The nanobody covers a patch of single-stranded DNA-binding protein built mostly from loops, with contributions from helices and a strand. Charged side chains lie here alongside exposed backbone and a nonpolar stretch of proline, leucine and valine.

Target: MKPVTISRRLAEEVDELRFSTPVTHVYNPLRYARRNAEAYLRRYARTGCEAILLGMNPGPFGMAQTGVPFGEVEIVRRWLGIDGAVEKPEHEHPKRPILGMACRRSEVSGSRLWGWAEKRFGTADRFFDRFFVWNYCPLLFMEDSGRNRTPDKLPKEEREPLERICDRALSEIVESLRPARVIGIGRFAERRARRVLPETLPVDTILHPSPASPLANRGWAPQAEAQLRSLGIHI

Starting nanobody: QVQLQESGGGLVQPGGSLRLSCAASGSISSLNNMGWYRQPPGKQREWVATIFNNGRTLYADSVKGRFAISRDNAKNTVYLQMNDLKPEDTAVYYCNARGFLQNSWGQGTQVTVSS

Modelled complex:
Amino acid sequence: MKPVTISRRLAEEVDELRFSTPVTHVYNPLRYARRNAEAYLRRYARTGCEAILLGMNPGPFGMAQTGVPFGEVEIVRRWLGIDGAVEKPEHEHPKRPILGMACRRSEVSGSRLWGWAEKRFGTADRFFDRFFVWNYCPLLFMEDSGRNRTPDKLPKEEREPLERICDRALSEIVESLRPARVIGIGRFAERRARRVLPETLPVDTILHPSPASPLANRGWAPQAEAQLRSLGIHI
Amino acid sequence: QVQLQESGGGLVQPGGSLRLSCAASGSISSLNNMGWYRQPPGKQREWVATIFNNGRTLYADSVKGRFAISRDNAKNTVYLQMNDLKPEDTAVYYCNARGFLQNSWGQGTQVTVSS
């Protein structure tokens, strides 16, 4: 199954889900940023990569704006060469507007991840020859305050249908791309991948680049590279 | 599963050359990369070189400029051309192949660089 088909089905199926208080707004960038999300897949999803780097879900100033996992606007435009039109979600949170490729705020996790990729590999083609980046869940959940709510905090009745859809999409993207391994960006993504994927497929973890991580704030890239080298991934 | 057969090891004088071969058979279509590692006497196994499906190569600093990894797609064989050999290059050399559900190792071939 082609990555674009997997992404379209994922976007449609999660769009049918309903979420209750304290969630008040749900963004689906695979729908309103579809042009960019599909350009990313068409251009960079390749069979036989060394690892899929697996994120959790969109950040409000990254993928939520651009449609690209960890997709900080400046790097997505300049380095990934993706600058398509981004529409708006049906119900936009006043404190978290979707400005698309005009968004001027930086996504720290995305700047760290893609900045490292650019510095180490030079070109996007060289990075994507070896890696691909996928988010487990395509939805960003917000409370009335605008605070992000992570998928693991959803009530069981709402979380399980979401997980069934996302688990299937993860299995399908792994079968489509046939990576040598999957590497969780942070422990949540790692644990989810271990539960979903065959035990014979290696699943590992690297440090999450979040600004909320004291370890990442001390220097994410050197630590992530050391973790990759310990897995036999030479850079 | 992928099976790997190394050959080409032996005894050589310092400054000499050897060419190692690693023939792959089985489920080779799932491979992402093949490479060489070596284990010097009394030391841990260390990475030497990697070749990816697209033909790109990477080398450990210790061998850069002296060793060249290449692939013959028709024979499903990866080569390690080792030039300007030094006593420090003495090791058992192992072929490795990685890919989807694959992490295969060869049996190793001894390389000895000695006067």

All structures and outcomes here are computed predictions, with no experiment behind them. Numbering runs sequentially along each chain, not by an antibody scheme. Each round edits the parent, the best design so far.

## Round 1: F52D+N54R

In the binder's CDR2, Phe52 rests on target Arg130 and Asn54 hydrogen-bonds to target Asp129. F52D+N54R weakens predicted binding. Arg54 makes a salt bridge to Asp129, but Asp52 has no steady partner. Losing the ring may outweigh the new bridge, though the pair cannot be separated here.

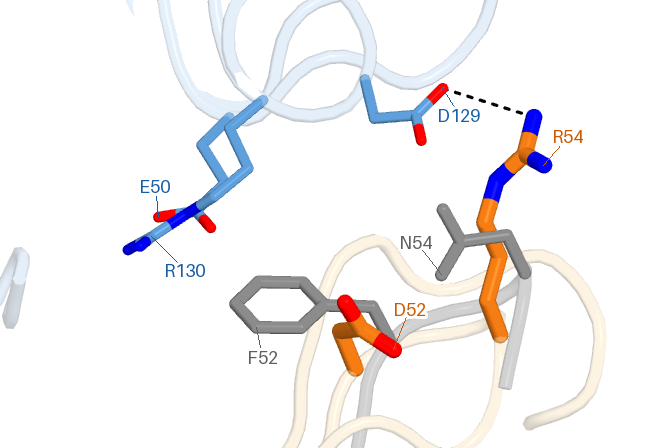
F52D+N54R near target Asp129 and Arg130, with old side chains gray, new ones orange and target residues blue. These views use one predicted model apiece and draw its polar contacts as dashes; the text follows the consensus of the predictions, so the two can differ.

## Round 2: F100Y

Phe100 in CDR3 lies against target Arg178, Pro179 and Leu201. Here's what F100Y does: it raises predicted affinity, and the variant becomes the parent. Tyr100 keeps the same partners, so the contacts don't explain the gain; perhaps a hydroxyl suits this partly polar site.

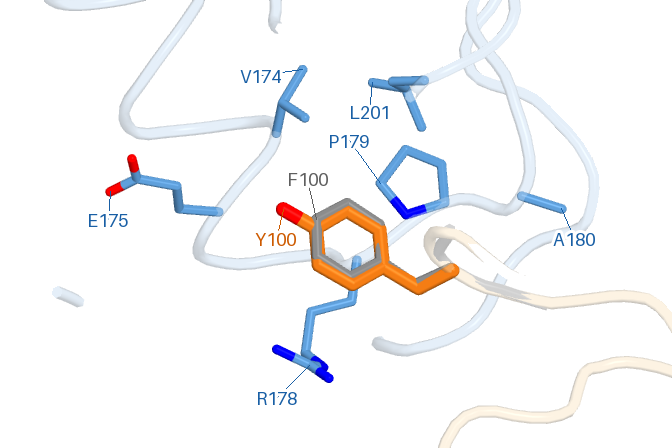
F100Y beside target Arg178, Pro179 and Leu201.

## Round 3: G99S+Y100S

The binder's Gly99 grazes target Ala180, while Tyr100 covers the patch around target Pro179. Introduce G99S+Y100S and you get a steep decline in predicted binding. The variant cannot be placed reliably. Losing the ring, losing glycine's flexibility, or both could be responsible.

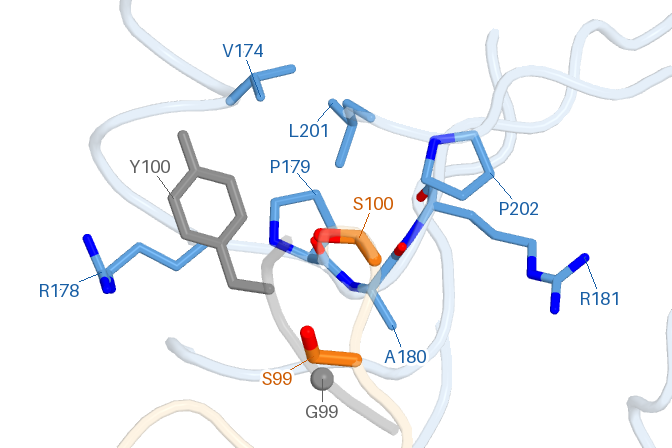
G99S+Y100S overlaid on the parent's pose, near target Pro179, Ala180 and Leu201.

## Round 4: L58H

Leu58 in CDR2 leans on target His234. One would expect the L58H variant to bind more weakly than the parent. His58 keeps that contact, touches target Ile235 and hydrogen-bonds to its backbone, so contacts alone don't account for the loss. Taking a polar ring out of water may cost more than the bond returns.

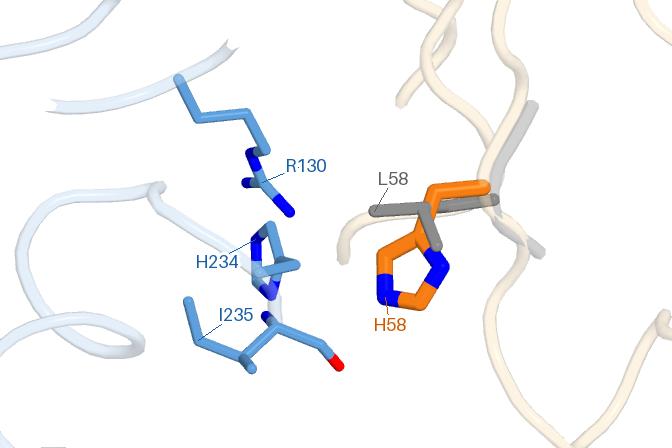
L58H beside target His234 and Ile235.

## Round 5: G99D

Gly99 in CDR3 only brushes target Ala180. With G99D, predicted affinity falls sharply. The nanobody adopts a different pose, with Asp99 just reaching target Glu160, Pro161 and Arg164. The original loop arrangement probably cannot accommodate the added side chain.

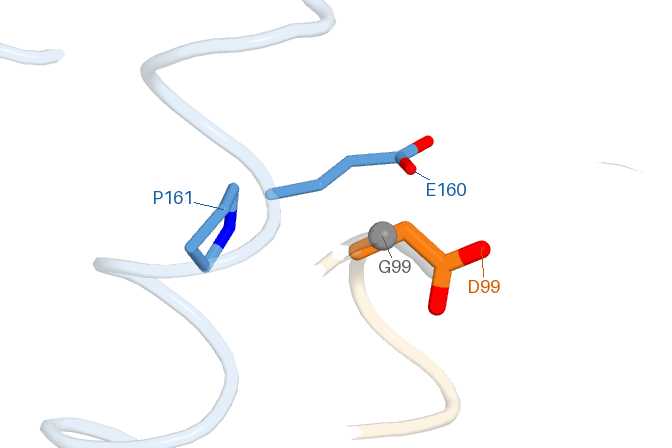
G99D near target Glu160 and Pro161, with the parent overlaid on the variant's pose.

## Round 6: N32S

Asn32 in CDR1 hydrogen-bonds to the backbone of target Gly48 and touches target Glu50. N32S strengthens predicted binding and is carried forward. Ser32 has no steady contact, but the binder's Leu31 now settles against target Thr47, Gly48 and Arg178. The smaller residue may let the loop seat differently.

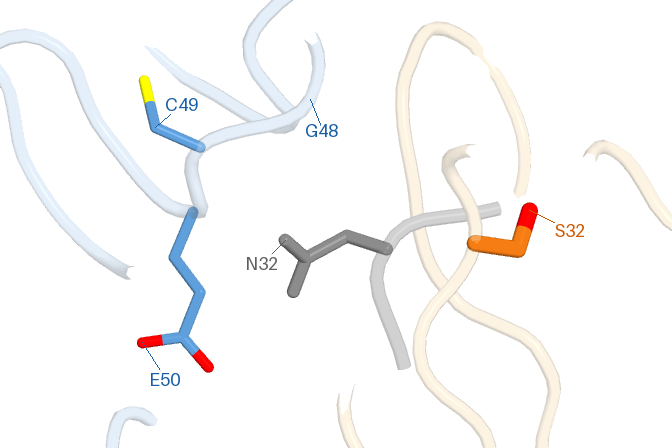
N32S beside target Gly48, Cys49 and Glu50.

## Round 7: N54D+L101I

The binder's Asn54 bonds to target Asp129, and Leu101 in CDR3 sits against target Thr200 and Leu201. What N54D+L101I does is lower predicted affinity greatly. No reliable pose emerges. Asp54 could repel Asp129, and isoleucine's branching could spoil the fit, but neither edit is tested alone.

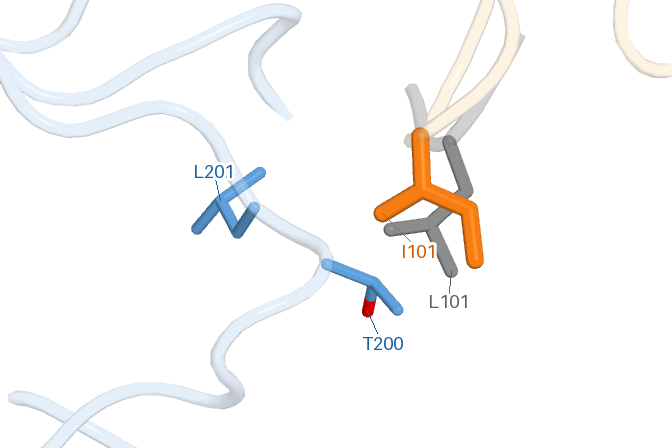
L101I overlaid on the parent's pose, beside target Thr200 and Leu201.

## Round 8: F52Y+G99P

In this parent, Phe52 contacts target Glu50 and Arg130, and Gly99 skims target Ala180. Introduce F52Y+G99P and modelled binding declines badly. The pose changes: Tyr52 bonds to Glu50 and touches Ala180, while Pro99 hardly reaches target Ser230. Proline may distort CDR3, although the pair leaves that uncertain.

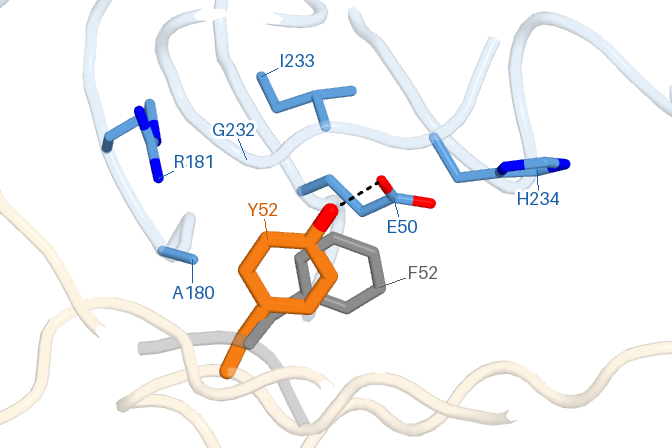
F52Y near target Glu50 and Ala180, with the parent overlaid on the variant's pose.

## Round 9: F52D

F52D, now alone, removes the binder's ring from target Glu50 and Arg130. One would expect this variant to bind far more weakly than the parent. It finds no convincing pose. Aspartate might look like a partner for Arg130, but it likely sacrifices a broad packing surface and puts negative charge near Glu50.

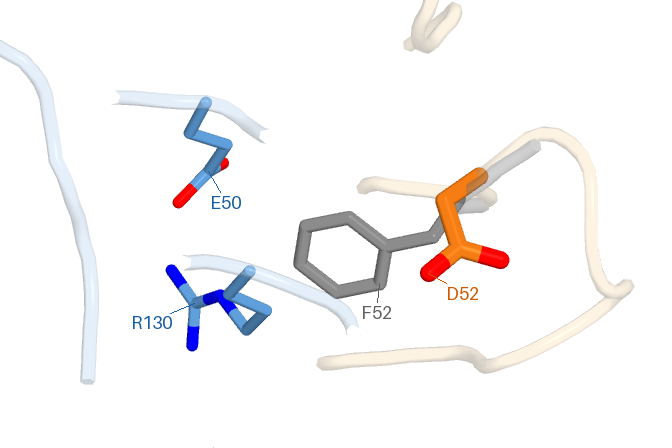
F52D overlaid on the parent's pose, beside target Glu50 and Arg130.

## Round 10: N33Y

Asn33 in CDR1 makes glancing contact with target Glu50. With N33Y, predicted affinity stays about level, and the parent stands. Tyr33 lies against Glu50 and Ser32 bonds to the backbone of target Gly48, but the binder's Leu31 loses its contacts. The gains and losses seem to cancel.

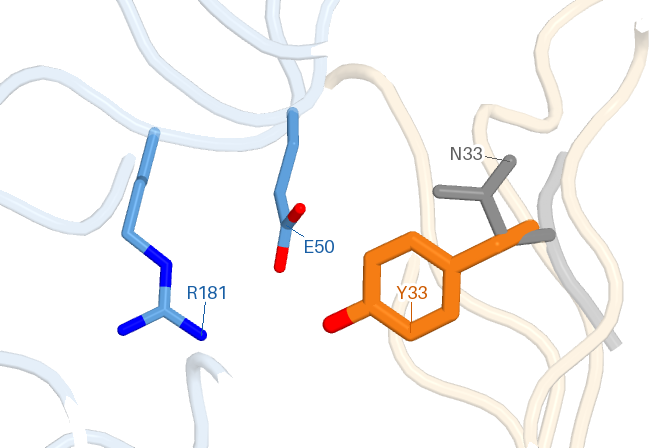
N33Y beside target Glu50 and Arg181.

## Round 11: F52Y+R98Y

The binder's Phe52 touches target Glu50 and Arg130, while Arg98 in CDR3 sits near the like-charged target Arg181. F52Y+R98Y leaves predicted binding much as it is, and is not kept. Tyr52 rests on Arg130 and hydrogen-bonds to it; Tyr98 bonds to Glu50 and touches target Ala180. Framework Tyr37 also gains a bond to target His234. The new bonds may merely replace bonds to water, or the edits may offset each other.

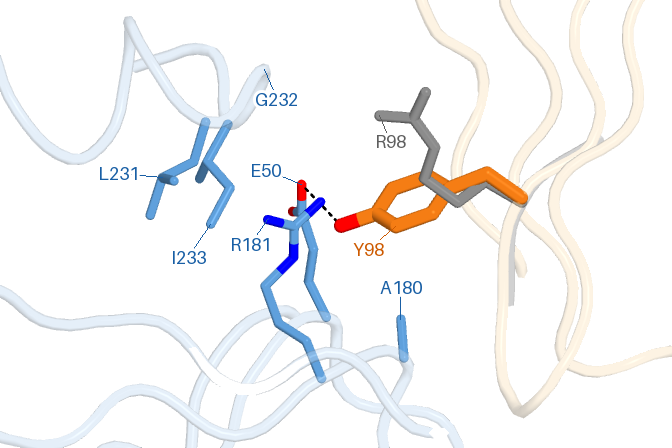
R98Y near target Glu50, Ala180 and Arg181.

## Round 12: R56Y

Arg56 in CDR2 lies against target Arg126, despite their shared charge, and forms a salt bridge with target Asp129. Here's what R56Y does: it cuts predicted affinity sharply. Tyr56 still touches Arg126, but the bridge is gone, the pose shifts and the binder's Leu31 disengages. The bridge apparently matters more than the nearby repulsion.

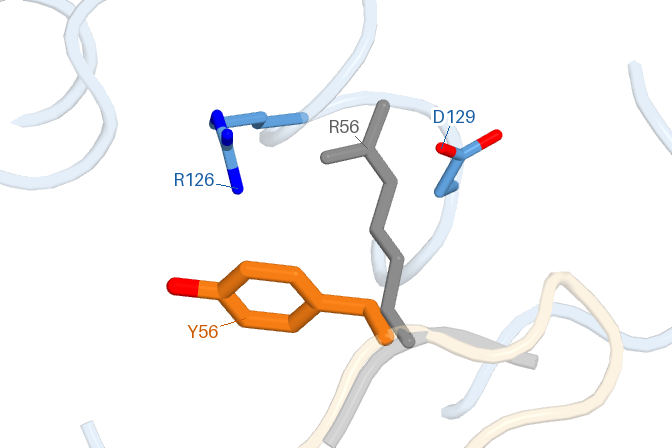
R56Y beside target Arg126 and Asp129.

## Round 13: L101T

The binder's Leu101 nestles against target Thr200 and Leu201. Introduce L101T and you get a large drop in predicted binding. Thr101 holds no steady contact, the pose shifts and the binder's Leu31 lets go. Threonine is probably too short and polar for this patch.

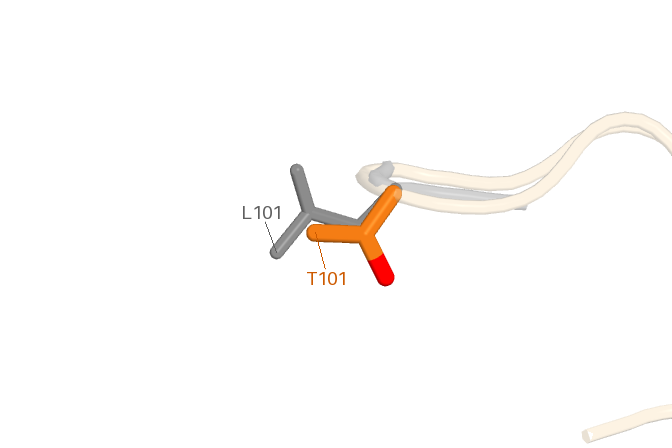
L101T, with the parent overlaid on the variant's pose and no target residue near enough to draw.

## Round 14: S32N+N33F

In CDR1, Ser32 has no steady partner and Asn33 just reaches target Glu50. One would expect the S32N+N33F variant to bind more tightly, so it becomes the parent. Asn32 bonds to the backbones of target Gly48, Cys49 and Arg178, while Phe33 covers target Glu50 and Ala180. The binder's Leu31 loses its contacts, and Tyr100 gains target Val174. Since serine was preferred at 32 earlier, the neighboring ring may help position asparagine, but the credit belongs to the pair.

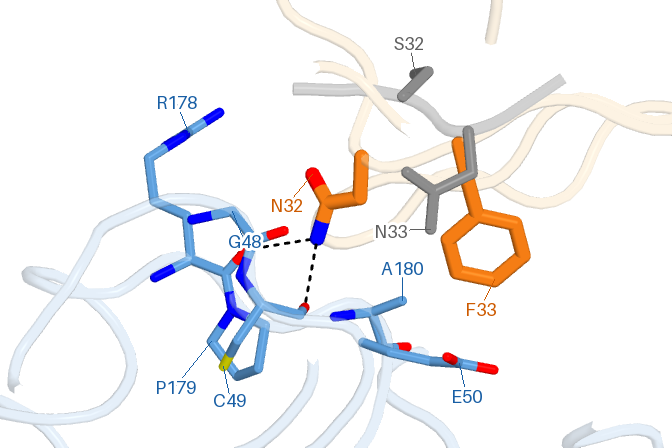
S32N+N33F among target Gly48, Cys49, Glu50, Arg178 and Ala180.

## Round 15: G99L

The binder's Gly99 now lightly touches target Pro179 and Ala180. With G99L, affinity is expected to fall steeply. Leu99 finds no steady partner and the pose shifts. As with aspartate, the loop seems to need glycine's small size or backbone freedom.

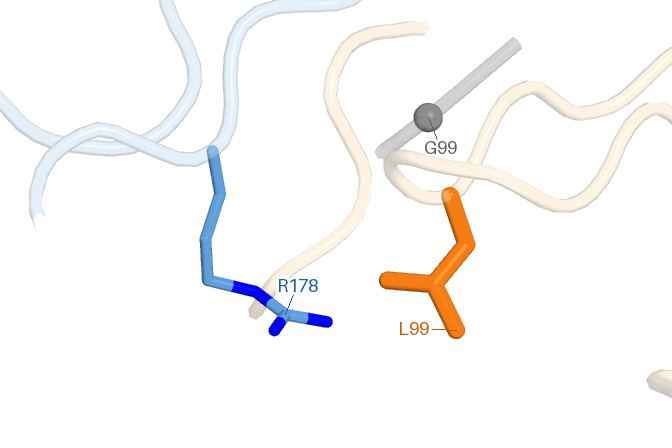
G99L near target Arg178.

## What the target wants

The best design is the round 14 variant, which differs from the start by N33F+F100Y and is predicted to bind far better, in a well-defined pose.

Final nanobody: QVQLQESGGGLVQPGGSLRLSCAASGSISSLNFMGWYRQPPGKQREWVATIFNNGRTLYADSVKGRFAISRDNAKNTVYLQMNDLKPEDTAVYYCNARGYLQNSWGQGTQVTVSS

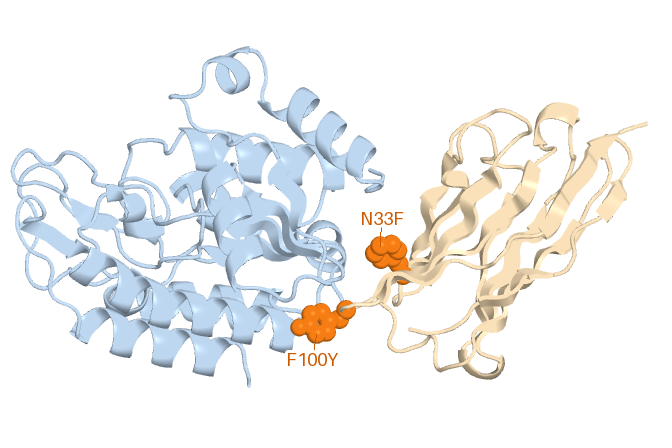
The final complex, with the target pale blue, the binder pale orange and the side chains changed by N33F+F100Y as orange spheres.

In CDR3, the predictions favor an aromatic residue at 100, preferably tyrosine, against target Val174, Arg178, Pro179 and Leu201, with leucine at 101 on target Thr200 and Leu201. Glycine is preferred at 99 despite its slight contact: every variant replacing it fares far worse.

In CDR2, they favor a ring at 52 over target Arg130, with Asn54 and Arg56 engaging target Asp129. Leucine beats histidine at 58. In CDR1, the best combination pairs Asn32, bonding to target backbone, with Phe33. Framework Trp47 rests on target His234 but is never varied.

The predictions argue against aspartate at 52, shrinking the CDR3 side chains at 100 and 101, and giving up the Arg56 salt bridge. Extra hydrogen bonds alone do not ensure better modelled binding.